# Substitutions in a minibinder against a DUF4365 domain-containing protein

The target was a DUF4365 domain-containing protein from Pirellulales.

Target sequence: MGINFLERQVLRRGHQLRRVPEPEYGTDAQMLHFSPETREIENGWIEFQVKATDEPRFVADGKSVACTVSMAHLHYWYWEVAHPFILVLYDVRKHRAFWVDVQAYVDEHPVEDRQTLTIHIPTRNKLTVAAIDRFRKMSLARNRSIG

Starting minibinder: SRERLKEILREARETLRDLRQILRRARKRGRIDEEDMKKIFNLVKKFLKLRDEFIKISDDDDGDDFMETSNLEGLMYLFIKYMKNVIEVIEKQQ

Computed backbone of the complex, before any changes:
Amino acid sequence: MGINFLERQVLRRGHQLRRVPEPEYGTDAQMLHFSPETREIENGWIEFQVKATDEPRFVADGKSVACTVSMAHLHYWYWEVAHPFILVLYDVRKHRAFWVDVQAYVDEHPVEDRQTLTIHIPTRNKLTVAAIDRFRKMSLARNRSIG
Amino acid sequence: SRERLKEILREARETLRDLRQILRRARKRGRIDEEDMKKIFNLVKKFLKLRDEFIKISDDDDGDDFMETSNLEGLMYLFIKYMKNVIEVIEKQQ
């Protein structure tokens, strides 16, 4: 459902989605990306968690959609995931999705210790083929620190 | 060899795990004591030595090290994040 929607966007841009068979730590899938010029695999990947809802809760006059996550997952995504981590909220009824860069979100919204947190995902962050291009660029930018 | 690169990555991940544990306690306390600073220094040395060894082996090998190199790049990101946070704790102590 939501992972299938994500995979369609990834494939349309010539990339590969690898599904994680045991997603105990909150990673559902990884995108391996390829150069559009050479068609060769590039260093790095993007990690995803996909949540689905049939009743999305829009806030801030429709500028954001609420997505509640466990603090255990948030700490894992921020402190232990070595690659860019994207949280996807799939709207089952309208067959669309929104995304947020979790690590950037935590950098901008420091969190306190509690059981859950509601993330406000900007509705302009639509999961489209353009978003896939952006995710590839995030991964490439992170890789440059090695050389 | 590729097997040595995977071993280096495993050791590097363990080193970062130890750093993260120290950092989490230090952030909660709002300070880094002398014992923790010694542990951090030793773990930083170990991580950088592992990185250097990885790069040397990878440079000598014309093979396909995409997944291993991708993993090291991610671990470098975490290392930098942890060091930035160590500096932030030290600055608050002052």

All structures and outcomes here come from computed predictions of the interface, and none was measured.

## Trial 1: Serine in place of Thr69

Serine in place of Thr69, on the binder's third helix, weakened predicted binding. Threonine had rested against the target's Asn43, whereas serine only grazed it. Both carry a hydroxyl, so the missing methyl group probably made the difference. The starting design was kept.

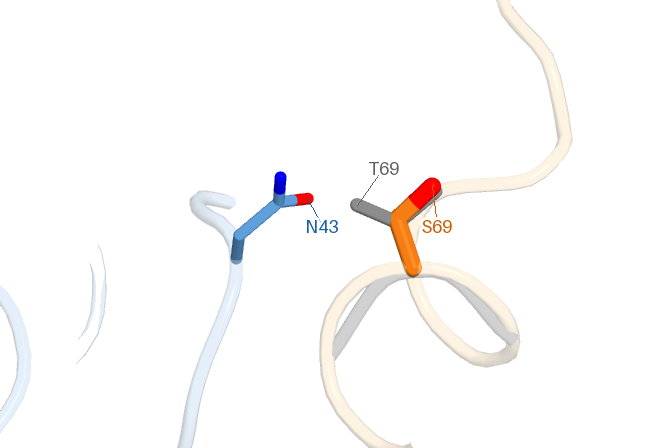
Serine (orange) in place of the binder's Thr69 (gray), with the target's Asn43 in blue. Dashes in these pictures mark polar contacts in a single prediction; the text counts only contacts that most of the models share.

## Trial 2: Tryptophan in place of Tyr82

With tryptophan in place of Tyr82, farther along the third helix, the design was expected to be a far weaker binder. Tyrosine had lain against the target's Trp79 and hydrogen-bonded to its backbone. The variant could not be placed reliably on the target, perhaps because the larger ring, lacking a hydroxyl, could not reproduce that fit. Tyr82 stayed.

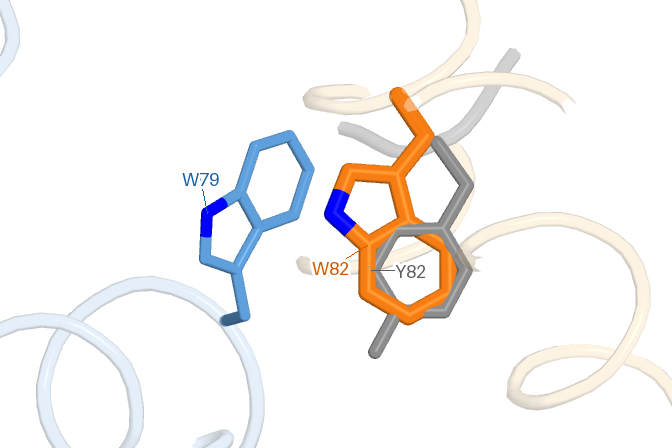
Tryptophan in place of the binder's Tyr82, with the target's Trp79.

## Trial 3: Glutamate in place of Tyr77

Glutamate in place of Tyr77, also on the third helix, made predicted binding much weaker. Tyrosine had packed against the target's Arg142. A carboxylate can pair with arginine, but no dependable binding arrangement emerged, suggesting that opposite charge could not stand in for the aromatic ring. The substitution was dropped.

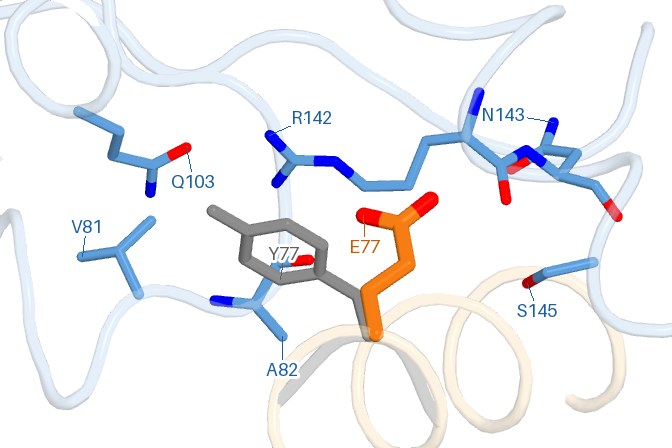
Glutamate in place of the binder's Tyr77, overlaid on the earlier pose, with target residues including Val81, Ala82 and Arg142.

## Trial 4: Lysine in place of Leu23

On the binder's first helix, lysine in place of Leu23 gave weaker predicted binding and was not kept. Leucine had only brushed the target's Trp79, and the variant's placement was uncertain, so the contacts explain little. A charge may have been unwelcome beside that ring or between the binder's own helices.

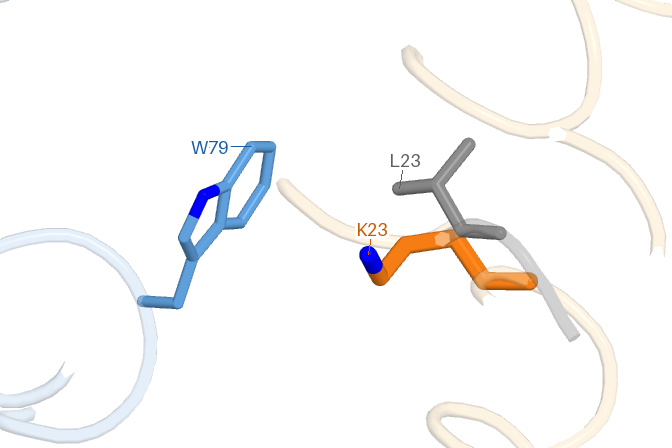
Lysine in place of the binder's Leu23, with the target's Trp79.

## Trial 5: Isoleucine in place of Tyr82

Isoleucine in place of the binder's Tyr82 was expected to make a weaker binder. It still met the target's Trp79, but its side chain could not hydrogen-bond to that residue's backbone, a plausible reason for the decline.

Elsewhere, the binder's Arg13 and Arg17 gained polar contacts with target Glu80, and its Arg20 traded packing against Glu80 for a hydrogen bond to the Trp79 backbone. The binder's Arg27 and Glu73 lost their packing against target Trp79 and Ile146, respectively. The starting design remained the best design so far.

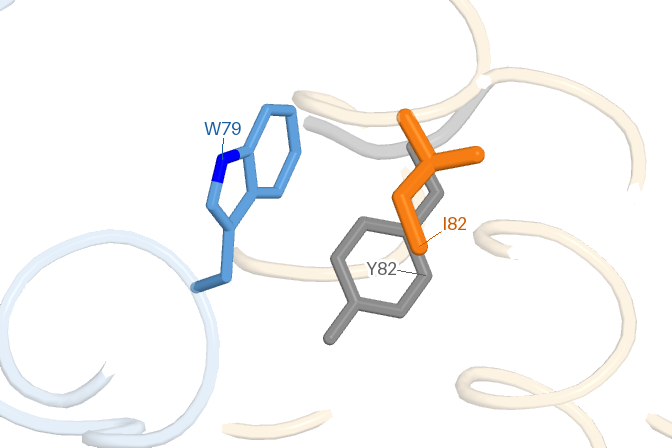
Isoleucine in place of the binder's Tyr82, with the target's Trp79.

## Trial 6: Aspartate in place of Tyr77

With aspartate in place of the binder's Tyr77, predicted binding was far weaker. As with glutamate, the complex could not be modelled with confidence. A short acid presumably offered the target's Arg142 little of the broad surface that tyrosine had supplied. Tyrosine was retained.

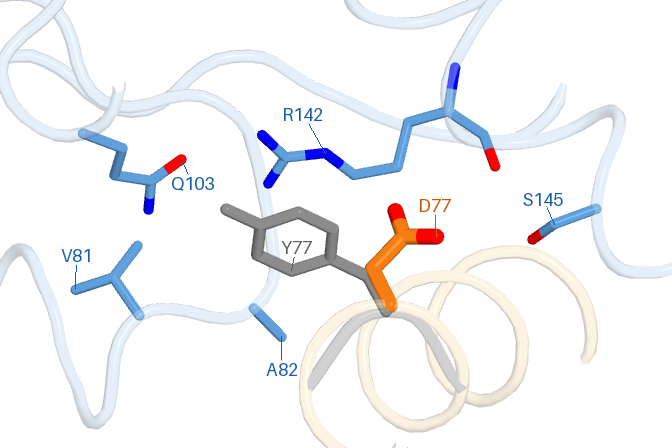
Aspartate in place of the binder's Tyr77, overlaid on the earlier pose, with target residues including Ala82, Gln103 and Arg142.

## Trial 7: Glutamine in place of Arg24

Glutamine in place of Arg24, on the binder's first helix, strengthened predicted binding. Arginine had made no lasting contact, while glutamine lightly touched the target's His75 and Trp79. Such faint contacts hardly explain the gain, though a smaller, neutral residue may have sat more comfortably between the binder's Arg20 and Arg27. This became the best design so far.

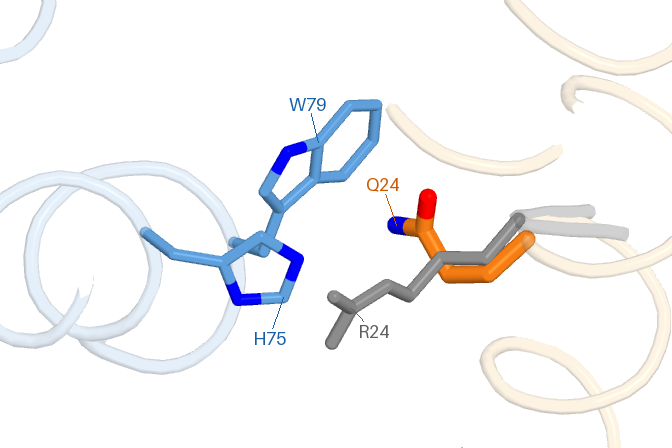
Glutamine in place of the binder's Arg24, with the target's His75 and Trp79.

## Trial 8: Tryptophan in place of Phe66

Tryptophan in place of Phe66, on the third helix, was expected to make a much stronger binder. Phenylalanine had packed against Ile41 in a target loop. Tryptophan kept that contact and also reached Leu32 on a target strand, so its larger ring probably buried more of this hydrophobic patch. Trp66 was carried forward with Gln24.

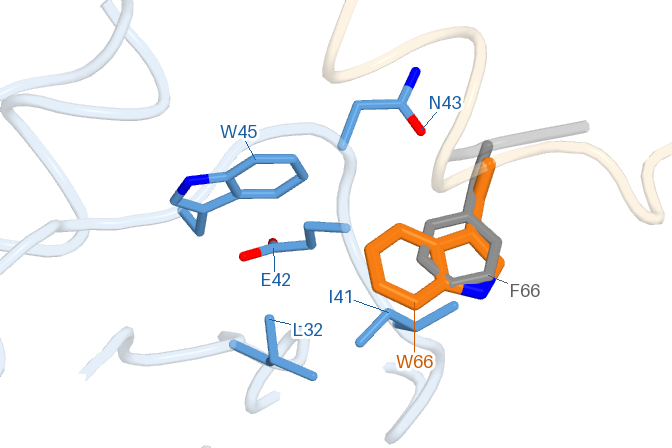
Tryptophan in place of the binder's Phe66, with the target's Leu32, Ile41, Glu42, Asn43 and Trp45.

## Trial 9: Histidine in place of Ser70

One turn along the binder's helix, histidine in place of Ser70 left predicted binding far weaker than for the best design so far. Serine had nestled against the target's Trp45 and hydrogen-bonded to the backbone of its Gly44. Histidine touched target Asn43 and Trp45 but lost that bond.

The binder's Trp66 also came away from target Leu32 and Ile41, and its Glu73 from target Asn143, although its Gln24 gained a hydrogen bond to target His75. The ring was probably too bulky for so close an approach to the loop. Ser70 stayed.

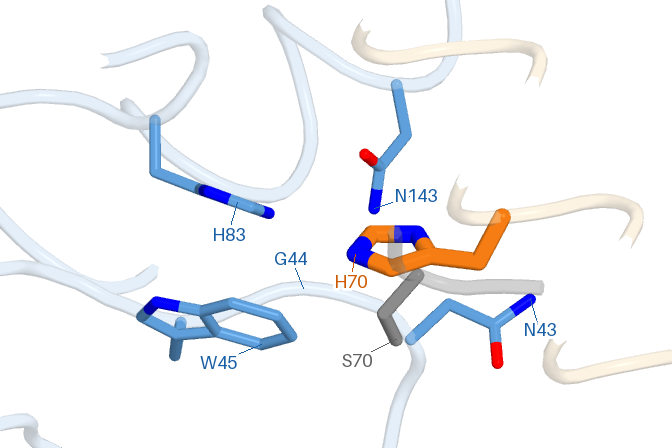
Histidine in place of the binder's Ser70, with target residues including Asn43, Gly44 and Trp45.

## Trial 10: Asparagine in place of Arg27

With asparagine in place of Arg27, on the binder's first helix, predicted binding was weaker. Arginine had lain against the target's Trp79, which asparagine was apparently too short to reach. The binder's Leu23 also lost its packing there, and its Arg20 lost both packing and a salt bridge with target Glu80. Arg27 may therefore have steadied this stretch of helix against the target, and it was kept.

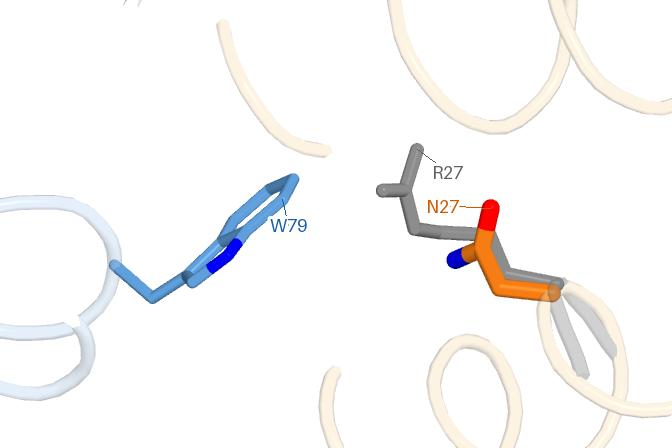
Asparagine in place of the binder's Arg27, with the target's Trp79.

## Trial 11: Proline in place of Lys81

Proline in place of Lys81, within the third helix, was expected to give a far weaker binder. Lysine had run alongside the target's Tyr78 and Trp79 and hydrogen-bonded to the Tyr78 backbone. The variant sat differently on the target, with proline against target His75. Proline cannot donate that bond and may also have distorted the helix. It was discarded.

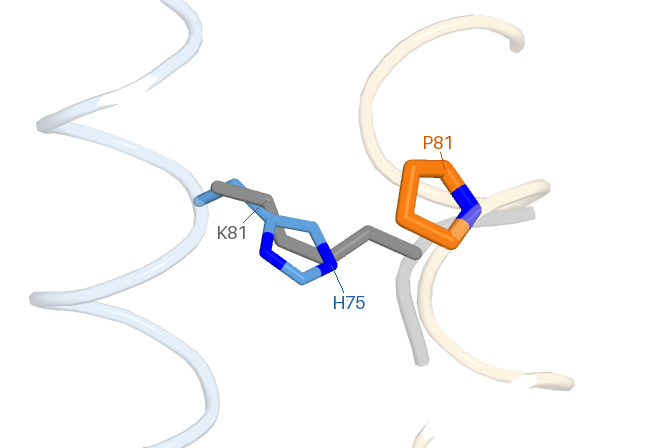
Proline in place of the binder's Lys81, with the old binder overlaid on the new pose and the target's His75 drawn.

## Trial 12: Alanine in place of Tyr77

Alanine in place of the binder's Tyr77 weakened predicted binding greatly and was set aside. It still touched the target's Arg142, but a methyl group offers much less surface than a ring. Since alanine is neutral, the earlier losses here were unlikely to reflect negative charge alone.

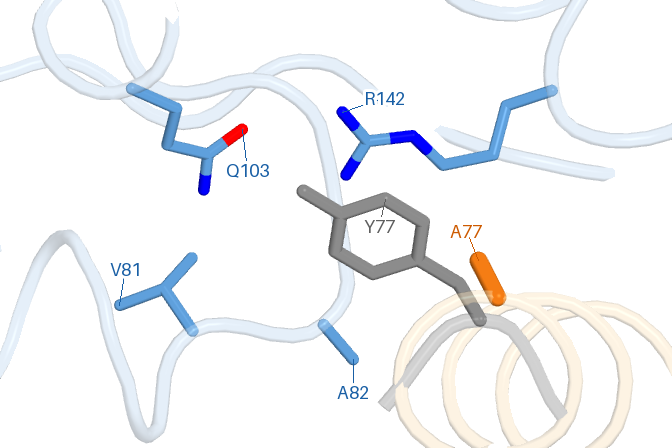
Alanine in place of the binder's Tyr77, with the target's Val81, Ala82, Gln103 and Arg142.

## Trial 13: Isoleucine in place of Glu73

With isoleucine in place of Glu73, on the binder's third helix, predicted binding was stronger. Glutamate had leaned on the target's Asn143 and Ile146 without forming a salt bridge. Isoleucine kept both contacts and added target Asn43 and Arg142, suggesting that this site favored nonpolar packing over charge. The binder's Trp66 also gained contact with Asn43 and a hydrogen bond to the backbone of target Glu42. Ile73 joined the best design so far.

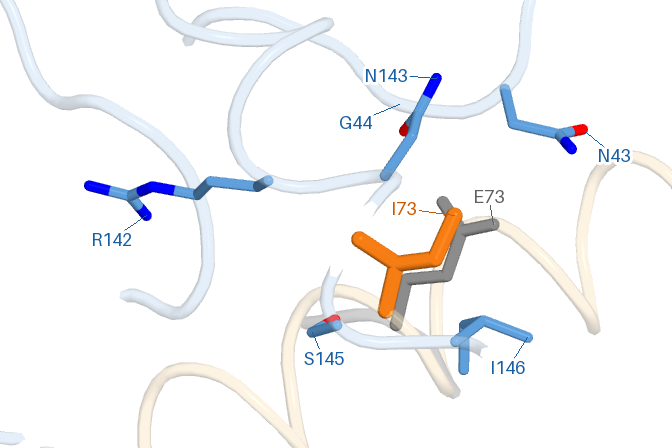
Isoleucine in place of the binder's Glu73, with target residues including Asn43, Arg142, Asn143 and Ile146.

## Trial 14: Arginine in place of Lys81

Arginine in place of the binder's Lys81 yielded weaker predicted binding. It stayed against the target's Tyr78 and reached target Gln103 with a hydrogen bond, but gave up lysine's bond to the Tyr78 backbone and its packing against target Trp79. The binder's Gln24 lost its packing against Trp79 too. Arginine also came close to the target's Arg142, where repulsion may have added to the cost. Lys81 was retained.

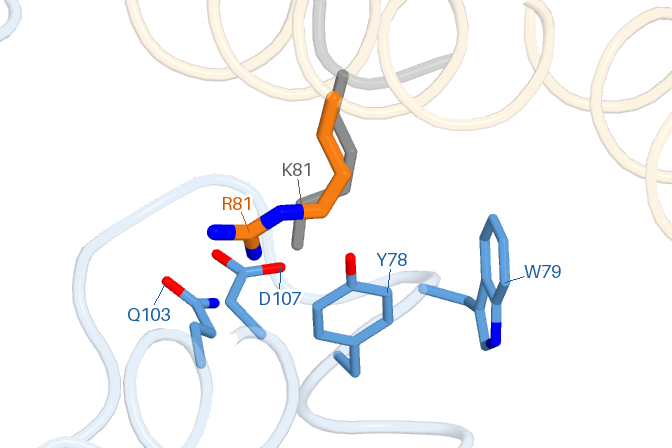
Arginine in place of the binder's Lys81, with the target's Tyr78, Trp79, Gln103 and Asp107.

## Trial 15: Leucine in place of Tyr77

The design with leucine in place of Tyr77 was expected to be a much weaker binder. Leucine preserved contact with the target's Arg142 and added its Ile146, while the binder's Gln24 and Ser70 gained hydrogen bonds to target His75 and His83, respectively. However, Gln24 slipped off target Trp79, and the binder's Trp66 lost its contacts with target Glu42 and Asn43. Hydrophobicity alone apparently could not replace tyrosine's flat ring or its hydroxyl, and Tyr77 stayed.

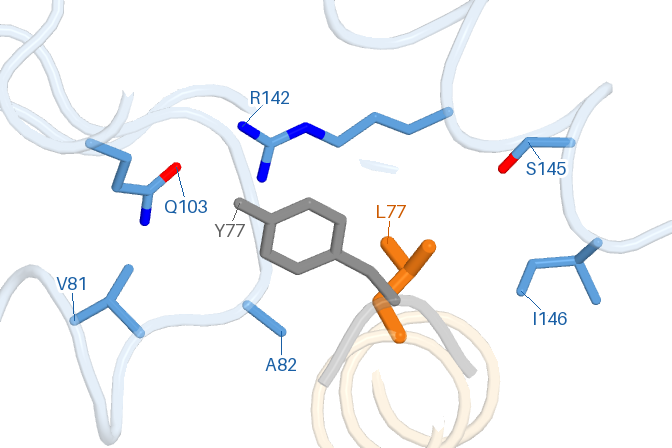
Leucine in place of the binder's Tyr77, with target residues including Ala82, Arg142 and Ile146.

## The final design and what the target favors

The best design overall carried glutamine in place of Arg24, tryptophan in place of Phe66 and isoleucine in place of Glu73. Its interface was modelled with confidence, and it was expected to be a far stronger binder than the starting design.

Final sequence: SRERLKEILREARETLRDLRQILQRARKRGRIDEEDMKKIFNLVKKFLKLRDEFIKISDDDDGDDWMETSNLIGLMYLFIKYMKNVIEVIEKQQ

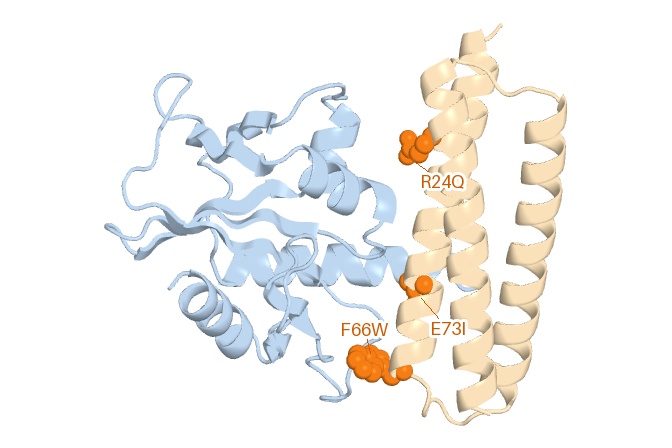
The final complex, with the target pale blue, the binder pale orange and the substituted side chains as orange spheres.

The predictions favored a binder whose third helix carried most of the interface. They preferred a large aromatic at position 66 to span the target's Leu32 and Ile41, with threonine at 69 and a small hydrogen-bonding residue at 70 against the target loop from Asn43 to Trp45. A branched nonpolar residue at binder position 73 and tyrosine at 77 suited the surface around target Arg142. Lysine at 81 and tyrosine at 82 combined packing with hydrogen bonds to the backbone of target Tyr78 and Trp79.

On the binder's first helix, the predictions favored leucine at 23, neutral glutamine at 24 and a long arginine at 27 around the target's Trp79, alongside the salt bridge from binder Arg20 to target Glu80. They disfavored lysine at 23, shorter side chains at 27 and 69, bulk at 70, and every replacement tried at 77, 81 and 82, even those that preserved charge or aromatic character.